The target is a bacterial DUF5615 domain-containing protein.

Target sequence: MAKIKFYFDEHMPRVVQTALMERGYVVIMAVDVDMVGRDDDTEHLPYAAEHDAVIFTRDSPFAGRTMQRTDHVGLICWTGRDDDFRGMIRVLVEFADNHEAEEVVGQVFWLKP

Starting minibinder sequence: SIDPGSPRARAIRARLIGILAQILAKPNLSEAERILAKIVIRAIGRASGRELTPAEIDRTLERLQ

A model of the two together, with the target as the first chain:
């Protein structure tokens, strides 16, 4: 079984990425891989799937559309406050501790503190 | 990683096999369906304690079609 990896869209905070990476998680950010401004459904989602990374986003319409398909490796939509960085860290660490990468294939999760 | 013989690993593997069977029930796969099939084959391998190479994944998909 593989450990959860994350893919943050350009709106998600680097401080959360840094905190997760300090805890030994792999976190890819769209801003680091030339993905800013690309289409969510046809570019970000396939990119994250190719890299075995669960998307972390706050884009509810994107998450809603993704619920209608299974050709991805997982997506988490954050529904808490945009500035609740500690909440995001806690929730993502708990998610990664309670799931194997293989068991979240094709699933969408709606998470808050 | 989880013991591939454990009940949890078996349950995950069974679910993934079911997903793969649904994808492959179609005579012609779209590019998105091929990508999902490869993701699922890799995940089944890991749930079985095997890290398949990209070439092994491609061969597995070819054999199953």
């Amino acid at each position: 079984m593989a450990k959860i990896k994350f893919y943050f869209d350009e709106h998600m905070p680097r401080v959360v990425q840094t905190a997760l990476m300090e805890r030994g998680y792999v976190v890819i950010m769209a801003v680091d891989v030339d993905m800013v401004g690309r289409d969510d459904d046809t570019e970000h989602l396939p990119y994250a799937a190719e890299h075995d990374a669960v998307i972390f986003t706050r884009d509810s319409p994107f998450a809603g559309r993704t619920m209608q398909r299974t050709d991805h490796v997982g997506l988490i939509c954050w529904t808490g406050r945009d500035d609740d960085f500690r909440g995001m860290i806690r929730v993502l660490v708990e998610f990664a501790d309670n799931h194997e990468a293989e068991e979240v294939v094709g699933q969408v999760f709606w998470l808050k503190p | 990683s989880i013991d591939p013989g454990s009940p949890r690993a078996r349950a995950i593997r069974a679910r993934l096999i079911g997903i793969l069977a649904q994808i492959l029930a179609k005579p012609n796969l779209s590019e998105a369906e091929r990508i999902l099939a490869k993701i699922v084959i890799r995940a089944i391998g890991r749930a079985s304690g095997r890290e398949l190479t990209p070439a092994e994944i491609d061969r597995t998909l070819e054999r199953l079609q």

Everything said here about structures and binding comes from computed predictions rather than measurements.

## Step 1: L16R

Leu16, in the binder's first helix, only grazes the target's Glu102 and Val105. What happens when L16R puts a positive charge near that glutamate?

The substitution is predicted to impair binding severely, and the binder can no longer be placed reliably on the target. Leucine may help hold together a nonpolar patch where a charged group would be costly to bury.

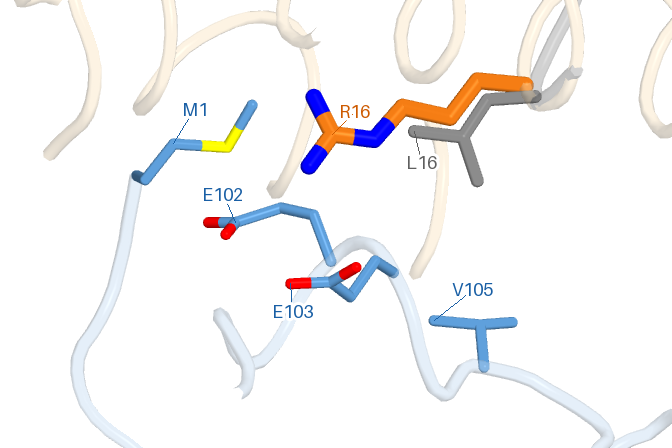
L16R, laid onto the earlier design's pose, with the old side chain in gray, the new one in orange and target residues Met1, Glu102, Glu103 and Val105 in blue. Only one of the repeated predictions is pictured each time, with dashes for its possible hydrogen bonds; the description keeps to bonds found in a majority of the models.

## Step 2: A25S

Further along the first helix, Ala25 has no lasting contact with the target. Does adding a hydroxyl group with A25S matter?

Predicted binding is essentially unchanged, so the starting design stays. Serine makes no consistent contact either, which probably explains why the extra polarity counts for so little.

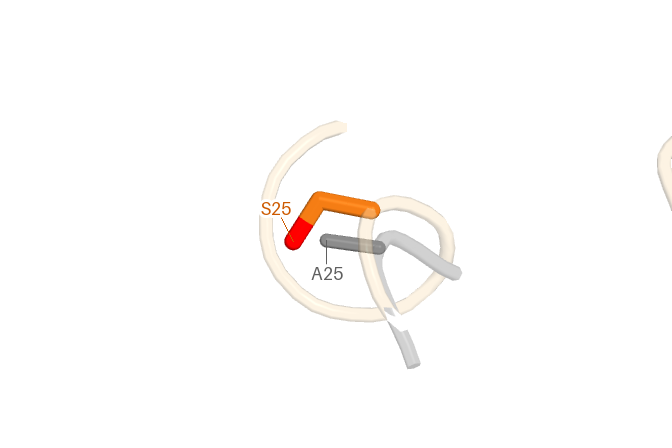
A25S, with no target residue close enough to be drawn.

## Step 3: A47P

Ala47, in the binder's second helix, rests against the target's Met1. How does proline fare here, in A47P?

The calculation strongly disfavors it and finds no convincing arrangement for the complex. Proline lacks the backbone amide hydrogen that a helix uses for hydrogen bonding, so it probably distorts the segment facing Met1.

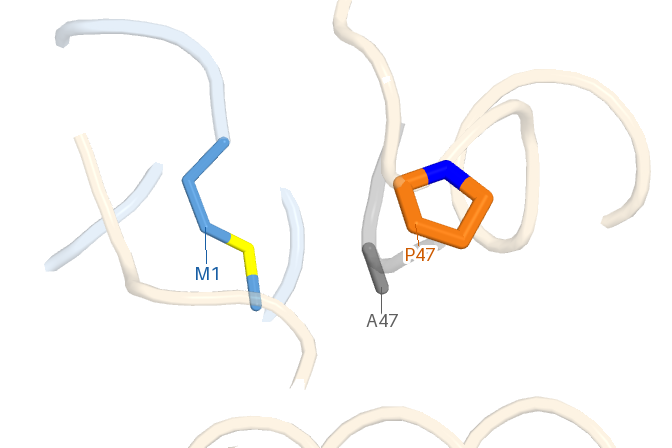
A47P, laid onto the earlier design's pose, beside the target's Met1.

## Step 4: A32D

The binder's Ala32, also in the second helix, brushes the target's Asp71. What does A32D do by adding a negative charge?

It makes little difference to predicted binding and is not kept. Asp32 has no regular partner, while elsewhere the binder's Ser1 gains a hydrogen bond to the backbone of the target's Met1. The carboxylate can probably stay in water at little cost.

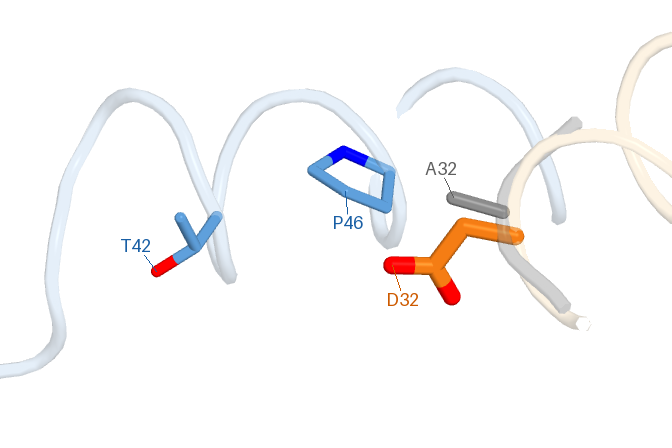
A32D near the target's Thr42 and Pro46, with the old binder laid onto the new pose.

## Step 5: R42Y

Arg42, in the second helix, forms a salt bridge with the target's Asp52. Can an aromatic ring take its place in R42Y?

Binding is predicted to diminish sharply, and the variant has no dependable placement on the target. Tyrosine cannot form the salt bridge, but that loss need not be the cause: its broad, rigid ring may fit poorly where a flexible arginine lay.

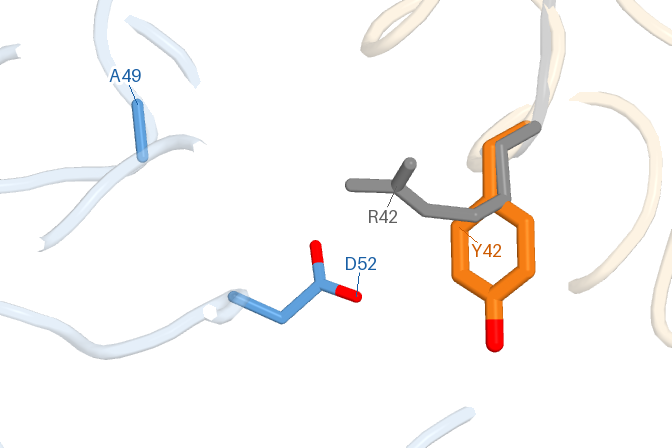
R42Y, laid onto the earlier design's pose, with the target's Ala49 and Asp52.

## Step 6: A47V

The binder's Ala47 meets the target's Met1 with just a methyl group for a side chain. Does the extra bulk of A47V change anything?

The calculation rates the two about equally, and alanine stays. Valine leans on the same methionine, suggesting that there is room for a slightly larger nonpolar group but no reward for it.

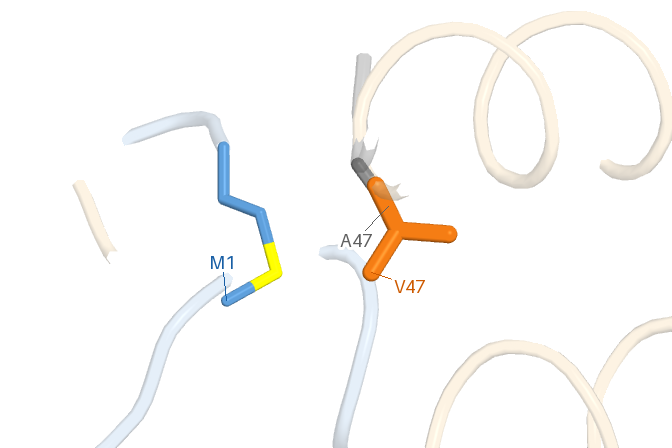
A47V next to the target's Met1.

## Step 7: L36K

Leu36, in the second helix, lies against the target's loop residues Thr70 and Asp71. How does this polar patch receive the lysine of L36K?

Predicted binding holds about level, so the substitution is set aside. Lys36 touches both residues and adds a hydrogen bond to Thr70, though no salt bridge to Asp71 appears. The new bond may only repay the cost of drawing lysine away from water.

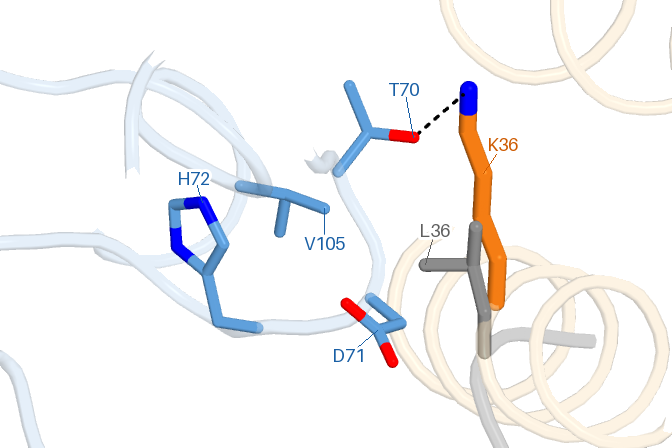
L36K with the target's Thr70, Asp71, His72 and Val105.

## Step 8: L36I

L36I replaces the same leucine, next to the target's Thr70 and Asp71, with its isomer. Does moving a branch closer to the backbone make a difference?

It is predicted to improve binding greatly, and this variant becomes the best design so far. Ile36 keeps the contact with Asp71 and gives up Thr70, while the binder's Ile39 now reaches the target's Ala49. Since leucine and isoleucine are similarly nonpolar, shape is the likely explanation: the new branching may let the second helix settle differently against the target.

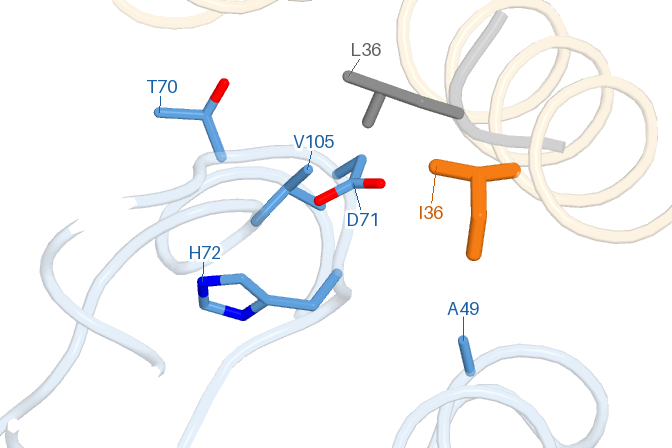
L36I with the target's Ala49, Thr70, Asp71, His72 and Val105.

## Step 9: A43N

In the design now carrying Ile36, Ala43 of the second helix sits against the target's Glu102. What comes of giving it an amide side chain with A43N?

The change is heavily disfavored by the calculation. Asn43 still touches Glu102, and the binder's Ile39 even gains a contact with the target's Glu50, so the contacts alone do not explain the drop. One possibility is that a larger polar group is crowded here without gaining a hydrogen bond in return.

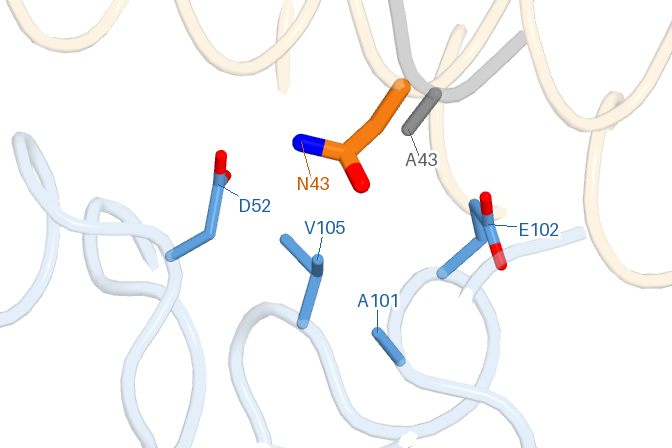
A43N among the target's Asp52, Ala101, Glu102 and Val105.

## Step 10: R15P

From the first helix, Arg15 hydrogen bonds to the backbone of the target's Glu103 and Val105 and lies against its Gln107. What is the effect of R15P?

Proline is predicted to diminish binding substantially. It makes no sustained contact, and the binder's Arg8 also loses its hydrogen bond to the backbone of the target's Asn98. Arginine is well suited to donating hydrogen bonds to exposed carbonyls, so losing those bonds probably hurts, and proline may bend the helix as well.

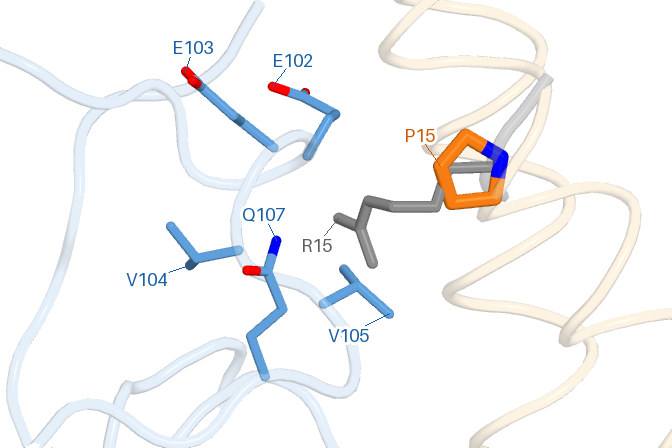
R15P facing the target's Glu102 through Val105 and Gln107.

## Step 11: I19R

One helical turn along, the binder's Ile19 nestles against the target's Thr70 and Val105. How does I19R, trading a compact hydrocarbon for a long charged chain, turn out?

The calculation disfavors it by a wide margin. Arg19 hydrogen bonds to the backbone of Val105, and some contacts appear elsewhere, but the original packing is gone. The binder also loses the contacts of Leu16 and Ile39 with the target's Val105 and Ala49, respectively, and the hydrogen bond from Gln22 to the target's Thr70. The new polar bond seems a poor exchange for a close nonpolar fit.

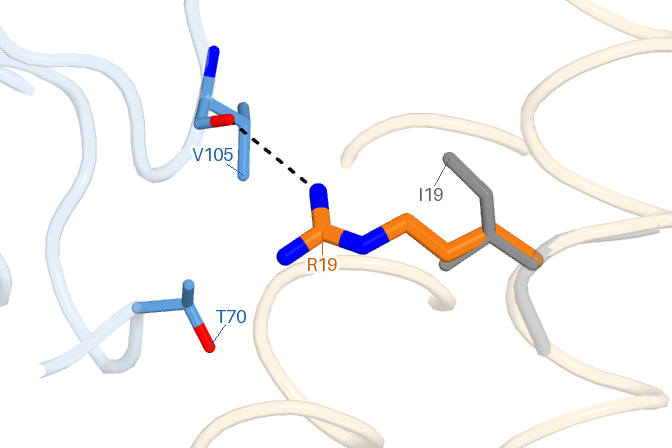
I19R with the target's Thr70 and Val105, the old binder laid onto the new pose.

## Step 12: R42S

The binder's Arg42 still pairs with the target's Asp52. What if R42S cuts it down to a small, neutral side chain?

Predicted binding stays about where it was, and arginine is retained. Ser42 has no persistent contact, and the binder's Ala47 slips off the target's Met1. The salt bridge therefore looks dispensable, which supports the idea that tyrosine's difficulty was its bulk or shape.

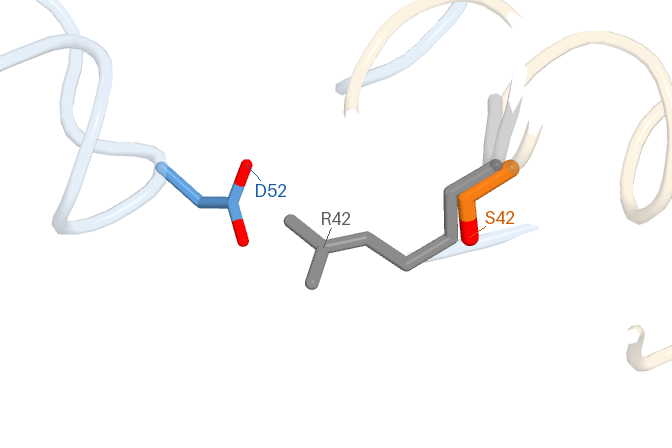
R42S near the target's Asp52.

## Step 13: R15L

R15L returns to the binder arginine that holds the backbone of the target's Glu103 and Val105 and touches its Gln107. How does leucine, a good helix former, do in its place?

This too is predicted to impair binding greatly. Leu15 only skims Glu103 and Gln107, and the binder's Ala47 loses touch with the target's Met1. Neither leucine nor proline has a side chain that donates hydrogen bonds, so the missing bonds are a likelier shared cause than helix distortion.

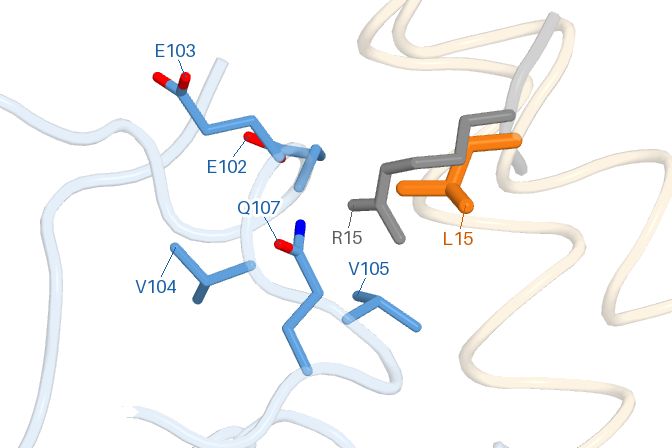
R15L opposite the target's Glu102 through Val105 and Gln107.

## Step 14: I39A

Ile39, in the middle of the second helix, contacts the target's Ala49. What happens when I39A removes most of its side chain?

The substitution is predicted to boost binding, and it joins Ile36 in the best design so far. Ala39 still meets Ala49, and the binder's Ala32, Ile35 and Ile36 all gain contact with the target's Pro46, although the hydrogen bond from Arg8 to the backbone of the target's Asn98 is lost. A smaller side chain probably lets the binder's helix lie closer to the target's helix, bringing its neighbors within reach.

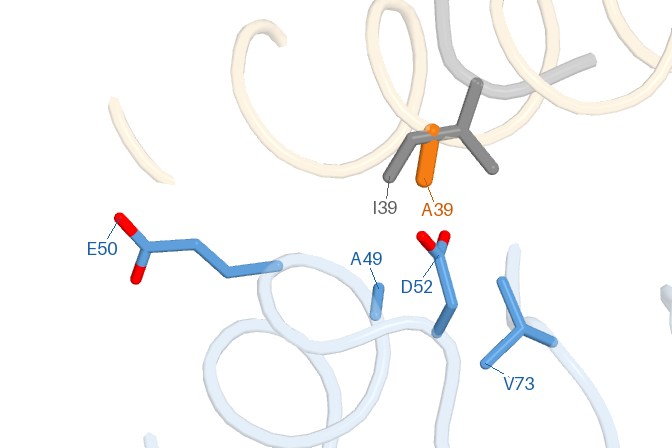
I39A with the target's Ala49, Glu50, Asp52 and Val73.

## Step 15: I35V

The binder's Ile35 now rests on the target's Pro46 and Glu50. Does trimming it with I35V have an effect?

The calculation shows no real preference, so isoleucine remains. Val35 reaches both of the same residues, suggesting that a branched nonpolar side chain does the job with or without the extra carbon.

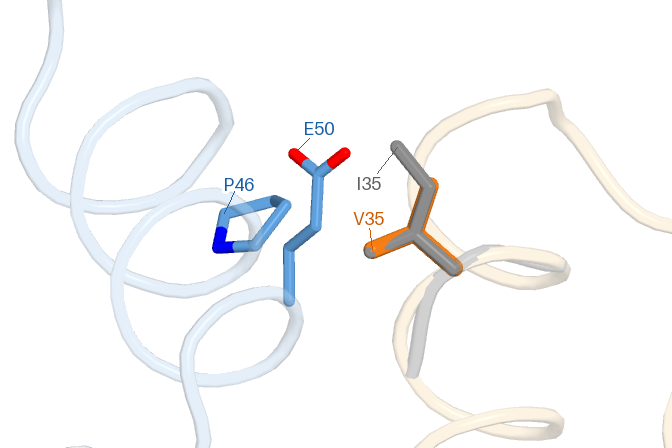
I35V beside the target's Pro46 and Glu50.

## Step 16: R42D

In the best design so far, Arg42 hydrogen bonds to the backbone of the target's Ala49 and Glu50, and both leans on and forms a salt bridge with its Asp52. What does reversing the charge with R42D do?

Aspartate is strongly disfavored by the calculation, which leaves the binder's position uncertain. Since serine was tolerated in an earlier design, the likely problem is repulsion: a carboxylate here would face Asp52, Glu50 and nearby backbone oxygens.

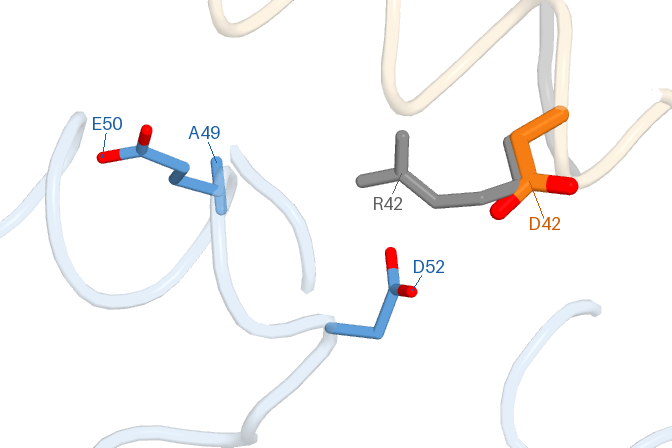
R42D, laid onto the earlier design's pose, with the target's Ala49, Glu50 and Asp52.

## Step 17: A47V with Ile36 and Ala39

Ala47 still touches the target's Met1, but its helix now carries Ile36 and Ala39. Does A47V behave differently in this setting?

Once again predicted binding hardly moves, and alanine is kept. Val47 maintains the Met1 contact. The binder's Arg8 gains a salt bridge with the target's Glu100, while the binder's Arg46 loses its backbone hydrogen bond to Met1, and these changes may roughly cancel.

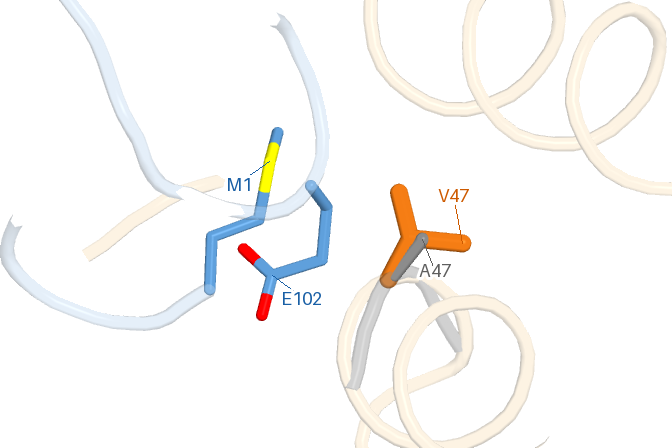
A47V with the target's Met1 and Glu102.

## Step 18: I12L

Ile12, in the first helix, fits against the target's Met1, Glu102 and Glu103. Does branching matter here, when I12L swaps one isomer for the other?

Binding is predicted to be much the same, so the substitution is not carried forward. Leu12 touches the same residues, and the binder's Arg46 picks up a contact with the target's Ala2. This site seems to accept either nonpolar shape.

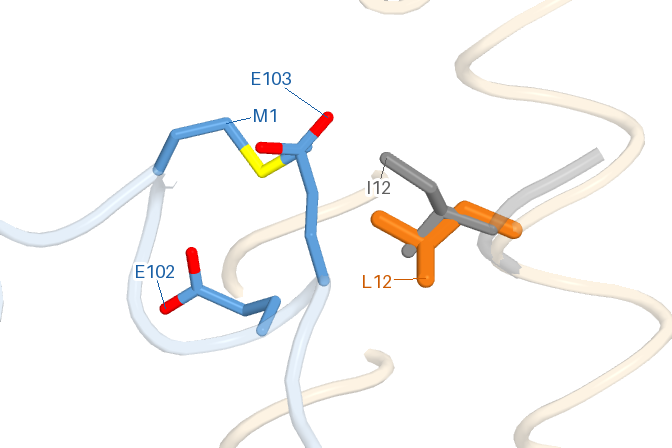
I12L with the target's Met1, Glu102 and Glu103.

## What this target wants from a binder

The best design overall carries L36I/I39A. The calculation favors it strongly over the start and models its interface with confidence.

Final sequence: SIDPGSPRARAIRARLIGILAQILAKPNLSEAERIIAKAVIRAIGRASGRELTPAEIDRTLERLQ

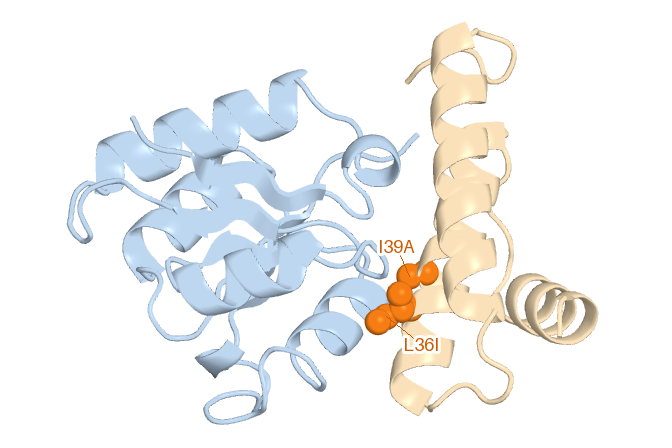
The whole final complex, with the target in pale blue, the binder in pale orange and the side chains changed by L36I/I39A as orange spheres.

Along the binder's second helix, the predictions favor a close fit over sheer size. Isoleucine is preferred to leucine or lysine at position 36, where it meets the target's Pro46 and Asp71. Alanine is preferred to isoleucine at 39, facing the target's Ala49, and to asparagine at 43, facing its Glu102. Position 35 accepts isoleucine or valine, and position 47 alanine or valine. Arginine at 42 complements the target's Asp52, although serine did about as well before Ala39 was introduced.

On the first helix, the predictions favor arginine at 15, which hydrogen bonds to the backbone of the target's Glu103 and Val105. Around it they favor nonpolar side chains: leucine at 16 and isoleucine at 19 against the target's Val105, and either isomer at 12.

The calculations argue against proline at helical positions 15 and 47, leucine at 15, arginine at 16 or 19, and tyrosine or aspartate at 42. Although this face of the target is rich in acidic residues, none of the added positive charges is predicted to improve binding. The predicted gains come from adjusting the shape and size of nonpolar side chains.